# Mutating a helical minibinder against a Nocardia SnoaL-like protein

The target is a SnoaL-like domain-containing protein from Nocardia: MSTAVETPRELVERLFHGLPARDAEAFVALLAPDAVFEIPFVIPGFPNRFEGREEIRAHLDRWWSPQRMSGVVVHGIHPTIHETTEPGLFLVENDVDLTRPGMGRARVRTSVNVVQVRDGQVVLFRDYMDTNRIAAMVQQMREM

The starting design is a 64-residue minibinder: DKLINQGYFLMRKYGANYDLTDLEEAIRGLFKARNENKDPNAPSVVAARARLEELVAKYQKEFQ

Backbone model:
Amino acid sequence: MSTAVETPRELVERLFHGLPARDAEAFVALLAPDAVFEIPFVIPGFPNRFEGREEIRAHLDRWWSPQRMSGVVVHGIHPTIHETTEPGLFLVENDVDLTRPGMGRARVRTSVNVVQVRDGQVVLFRDYMDTNRIAAMVQQMREM
Amino acid sequence: DKLINQGYFLMRKYGANYDLTDLEEAIRGLFKARNENKDPNAPSVVAARARLEELVAKYQKEFQ
Repeated sequence: MSTAVETPRELVERLFHGLPARDAEAFVALLAPDAVFEIPFVIPGFPNRFEGREEIRAHLDRWWSPQRMSGVVVHGIHPTIHETTEPGLFLVENDVDLTRPGMGRARVRTSVNVVQVRDGQVVLFRDYMDTNRIAAMVQQMREM
Repeated sequence: DKLINQGYFLMRKYGANYDLTDLEEAIRGLFKARNENKDPNAPSVVAARARLEELVAKYQKEFQ
């Protein structure tokens, strides 16, 4: 009978292992209705806070659309999940094993994330992304 | 949603050099209103959309 209830840590693992699909609907399905997505290292001209599934979905659709066409191949995603003393609050150091067109395969640290889970749903996804690594993509997006 | 996309475009194009915080808040406000009331004709949704339309028009004119 034990179809074990997914633990908060297991939810965070599933969240990160789902990211390579770049599927905004799949991501927001893991969120509470009132979840918050934040980008603390502000990218000028881009919103840095999104509230609720619809706004977050719209953000991720725009964010991932050029990436799906970039030719970058993701070979693996390697989140290192650190539990904290606050129930359901995690720090994640996220590495991605990728090949960019014209460059060799590399494993790169793409972000550090703060993730809060409550009642089986993600309520906070704070994304401290490496903005230097994505500067060219950001510039291309400004022209879109 | 065409209006929301117009708002985001203005932010991407001009937001590094101009304070477009009111535009960002208006976009968020429309998402919040729609989340709270799924009827696109609800007064709160209509008002939020009108506010965003106002700001998009303002900035389109200002940045011509």

The site runs from the target's P44–P47 loop through a strand carrying R49 and E51 to a helical stretch with E54, E55, A58 and R62, with the target's C-terminus alongside. Binder helix 1 presents Y8, F9, M11 and R12, mainly to the loop and C-terminus. Helix 2 places E24 against the loop, and R28 and F31 toward the strand and helix. All structures here are computed, and each effect comes from a prediction of interface quality rather than an experiment.

## 1. A16Y/E24W

With A16Y/E24W, predicted affinity is far lower than for the start. Binder A16, in the loop after helix 1, only grazes target P44, G45 and R142, while binder E24 rests on target P47. Either aromatic replacement may be too bulky, but the variant has no reliable binding pose to inspect.

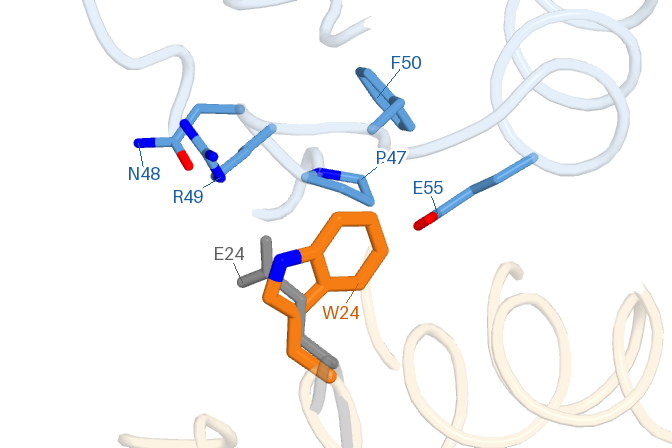
E24W laid onto the earlier pose near target P47, R49 and E55, with the old side chain gray, the new one orange and target residues blue. Only one of the repeated predictions is pictured each time, with dashes for its possible hydrogen bonds; the text goes by what most predictions agree on, which may be fewer bonds.

## 2. M11S/K32Y

The predicted effect of M11S/K32Y is strongly negative, and the binder cannot be placed with confidence. In the start, its M11 lies against target P47, whereas its K32 has no steady partner. Shortening methionine to serine plausibly removes useful hydrophobic packing, although this pair does not isolate that change.

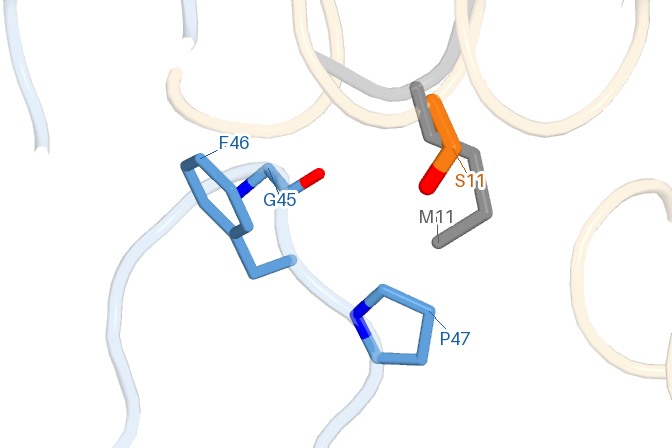
M11S overlaid on the earlier pose beside target G45, F46 and P47.

## 3. Y8F/R28K

Y8F/R28K makes the modelled interface deteriorate sharply, leaving no dependable pose. Binder Y8 normally meets target P47 and R62, while binder R28 hydrogen-bonds to the target's R49 backbone and forms a salt bridge with its E55. Both mutations are conservative, so the tyrosine hydroxyl, the arginine guanidinium or both may matter.

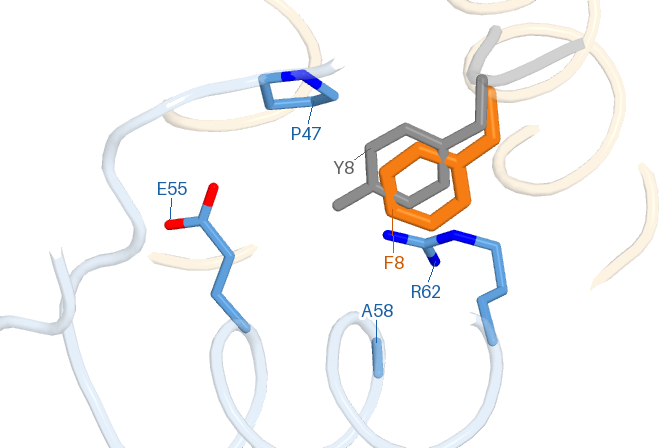
Y8F superposed on the earlier pose, with target P47, E55, A58 and R62.

## 4. R12E/E24N

Predicted affinity is higher with R12E/E24N, which becomes the current lead. Binder R12 hydrogen-bonds to the backbone of target G45, M141 and M144, but holds a positive charge near target R62. Glutamate gives up those bonds, stays against target F46 and forms salt bridges with R62 and R68.

Binder N24 only brushes target P47, and binder F9 loosens from target M144. Binder R28 loses packing on target E55 and gains a salt bridge to E51, close to the target's like-charged R49. Turning repulsion into attraction at position 12 is the likeliest explanation, though E24N may contribute.

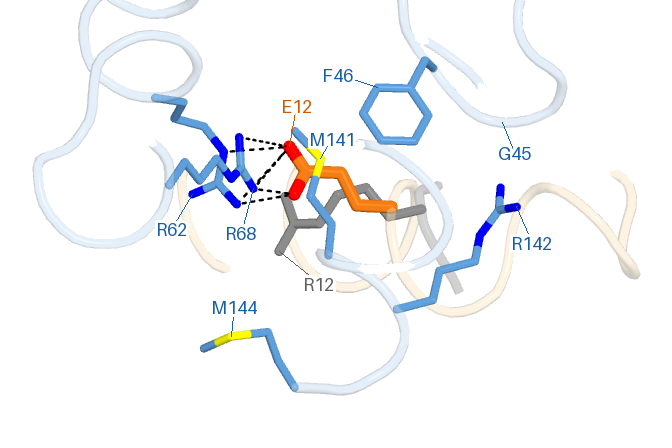
R12E with target G45, F46, R62, R68, M141 and M144.

## 5. A16V

A16V leaves predicted affinity essentially unchanged. Valine packs against target P44 and R142, which alanine hardly reaches. There seems to be room for it, but the added contact brings no evident benefit, and the current lead keeps alanine.

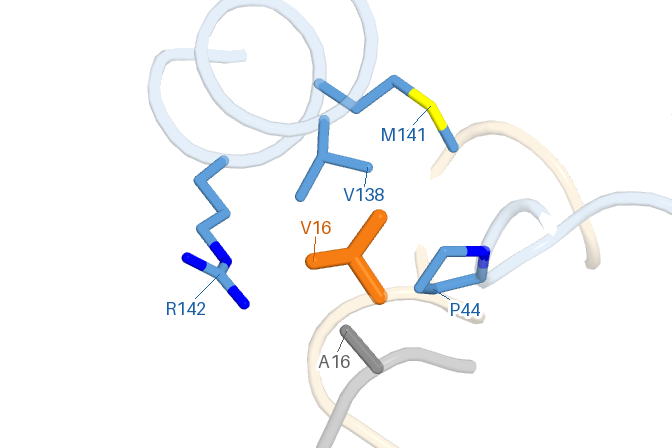
A16V beside target P44, V138, M141 and R142.

## 6. G15S

G15S has a negative predicted effect. This binder loop glycine lightly touches target P44 and G45, and serine adds a hydrogen bond to the G45 backbone. The contacts do not explain the loss; perhaps the loop needs a conformation that glycine adopts more easily.

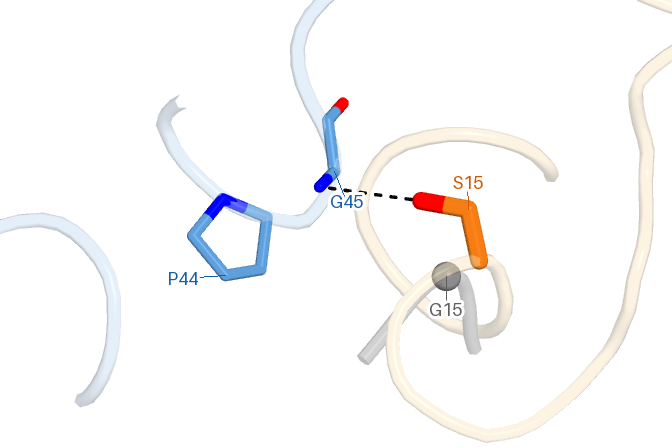
G15S next to target P44 and G45.

## 7. F31Y/R34A

For F31Y/R34A, predicted affinity is much lower, and no convincing pose emerges. In the current lead, F31 lies across target E54, E55 and A58, and binder R34 pairs with target E54. Alanine cannot make that salt bridge, and a tyrosine hydroxyl may fit poorly against the helix. Either could be responsible.

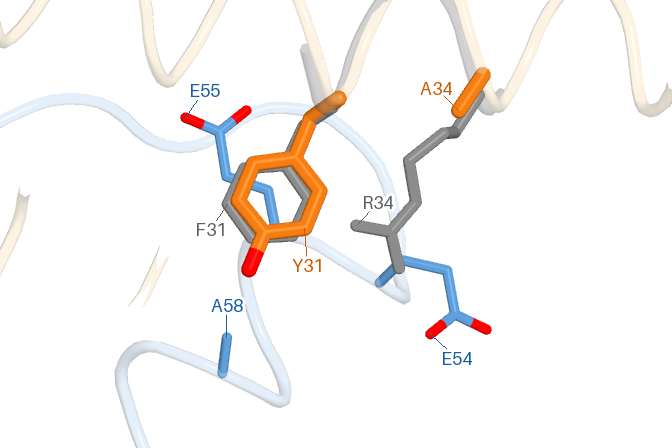
F31Y and R34A with target E54, E55 and A58.

## 8. N24I

The modelled interface deteriorates with N24I. Asparagine's faint contact with target P47 disappears, and isoleucine finds no steady partner. Binder R28 also moves away from target R49 and loses its salt bridges to E51 and E55, suggesting an indirect cost one helical turn away.

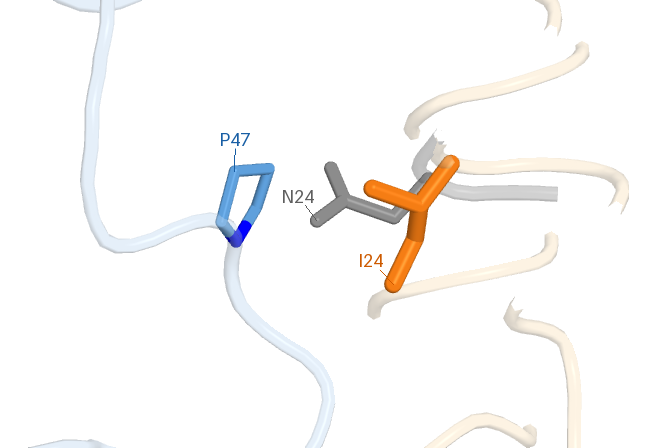
N24I near target P47.

## 9. N35R

N35R improves the modelled interface and is carried into the current lead. Asparagine at this helix 2 position makes no lasting contact. Arginine packs against target E51, hydrogen-bonds to its backbone and forms salt bridges with both E51 and E55. Its length and positive charge appear well matched to this acidic patch.

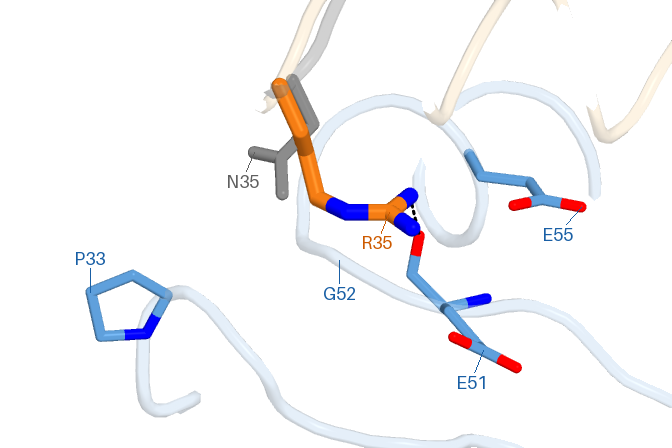
N35R with target P33, E51, G52 and E55.

## 10. M11Q/A57K

M11Q/A57K lowers predicted affinity. Glutamine still lies against target P47, and binder A16 gains packing on target P44, while position 57 in binder helix 3 makes no steady contact before or after. A polar amide probably suits the proline ring less than methionine does, but an effect of A57K on the binder's fold cannot be excluded.

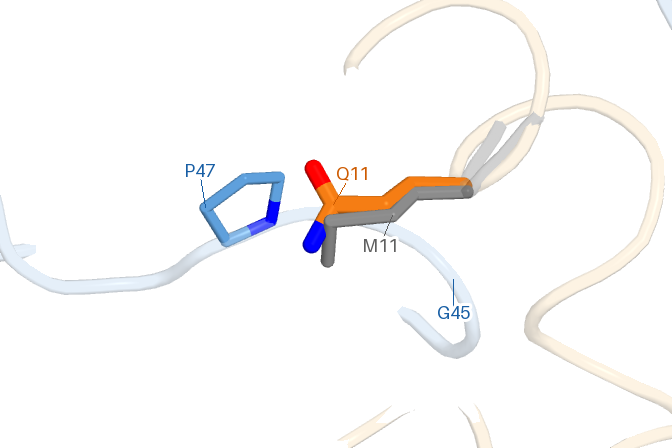
M11Q beside target G45 and P47.

## 11. M11S/A16I

The predicted effect of M11S/A16I is severely negative, with the binder's placement left uncertain. Serine would reduce the packing on target P47, and isoleucine adds bulk where alanine skims target P44, G45 and R142. Both variants containing M11S fare badly, which casts suspicion on it, though neither tests it alone.

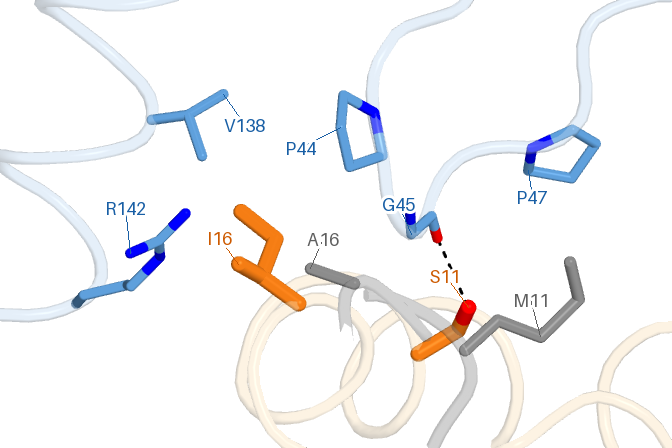
A16I and M11S with target P44, G45, P47, V138 and R142.

## 12. Y8H/G15Q

Predicted affinity drops steeply with Y8H/G15Q. Histidine keeps tyrosine's contact with target R62 but loses P47. Glutamine packs against target G45 and F46 and hydrogen-bonds to the F46 backbone. As with G15S, new loop contacts accompany a poorer result, so the cost may lie in replacing glycine, losing the proline contact or both.

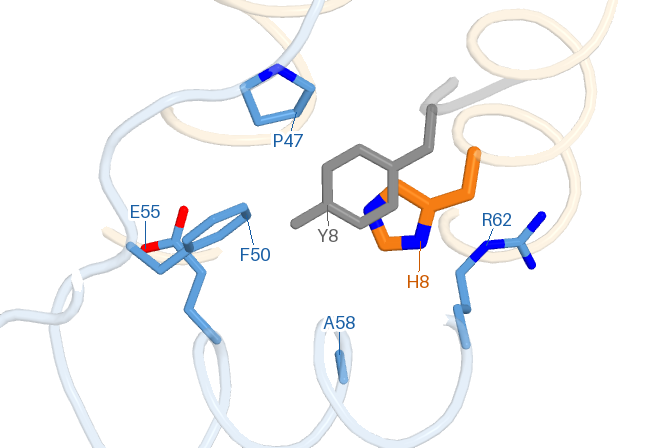
Y8H among target P47, F50, E55, A58 and R62.

## 13. Q6E

The predicted effect of Q6E is neutral. Neither side chain at this helix 1 position steadily engages the target, so the added charge presumably has nothing to pair with. The current lead retains Q6.

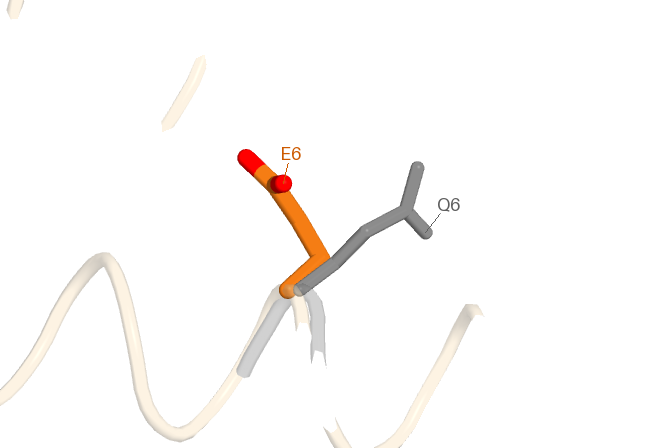
Q6E, with no target residue near enough to draw.

## 14. Y8K/A16V

With Y8K/A16V, the modelled interface deteriorates badly and no trustworthy pose remains. Lysine removes the aromatic ring that meets target P47 and R62, and would bring a positive charge near that arginine. Since A16V alone, beside target P44 and R142, is neutral in an earlier lead, Y8K is the likelier cause.

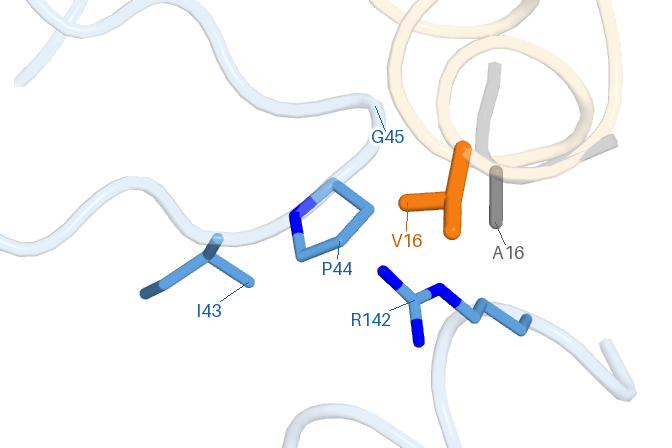
A16V laid onto the earlier pose near target I43, P44, G45 and R142.

## 15. F9D/E62M

F9D/E62M gives higher predicted affinity, and both mutations join the current lead. Binder F9 has only glancing contact with target R62 and M144, whereas aspartate forms a salt bridge with R62. Binder N5 gains a hydrogen bond to the same arginine. The binder's own position 62, in helix 3, has no steady target contact either way, so the new polar contacts probably explain the gain, although F9D is not tested alone.

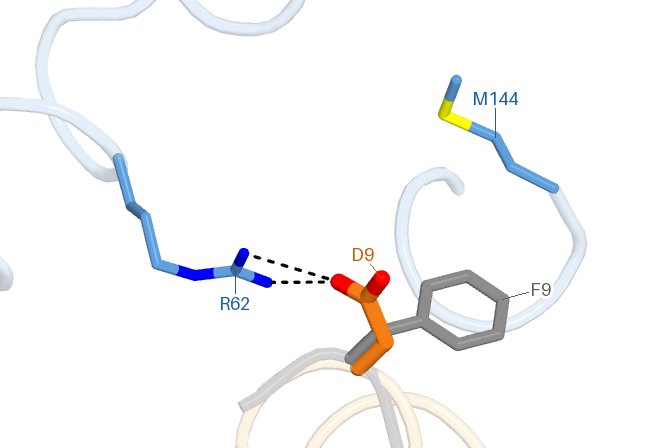
F9D with target R62 and M144.

## 16. R28F/R34N

R28F/R34N has a large negative predicted effect, leaving the binding pose unresolved. In the current lead, R28 lies against target R49, despite their like charges, and pairs with target E51, while binder R34 pairs with target E54. Neither replacement can form a salt bridge, a plausible cost that cannot be divided between them.

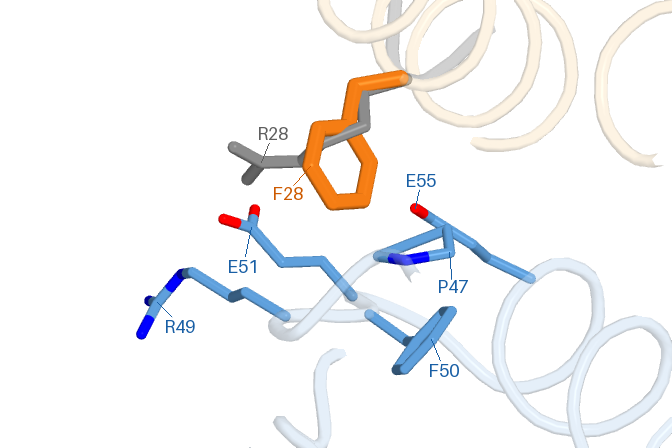
R28F overlaid on the earlier pose with target P47, R49, F50, E51 and E55.

## The best design and what the target wants

The best design carries F9D/R12E/E24N/N35R/E62M, with a confidently modelled interface and far higher predicted affinity than the start: DKLINQGYDLMEKYGANYDLTDLNEAIRGLFKARRENKDPNAPSVVAARARLEELVAKYQKMFQ

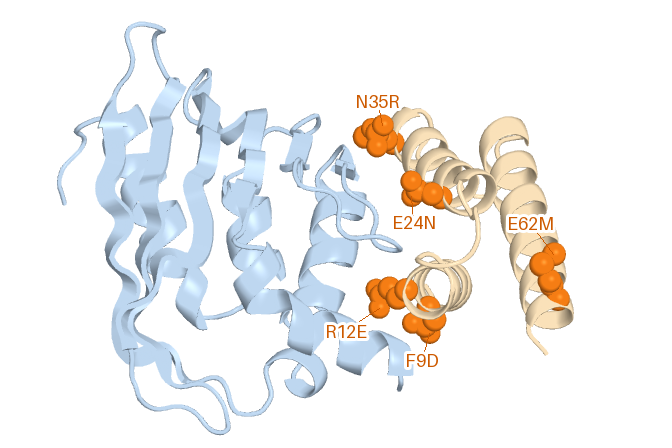
The final complex, with the target pale blue, the binder pale orange and side chains that differ from the start as orange spheres.

The predictions favor a binder that complements two oppositely charged patches. On helix 1, acidic D9 and E12 face target R62, with E12 also reaching target R68 and binder N5 adding a hydrogen bond to R62. On helix 2, arginines at 28, 34 and 35 meet the patch formed by target E51, E54 and E55.

For packing, they favor keeping binder Y8 and hydrophobic M11 against target P47, and binder F31 across the target helix, although this evidence comes from paired mutations. The binder loop does best with glycine at 15 and accepts alanine or valine at 16, while position 24 does better with asparagine than isoleucine. The predictions argue against positive charge near target R62, polar replacements at binder position 11 and removing the helix 2 arginines that reach the acidic patch.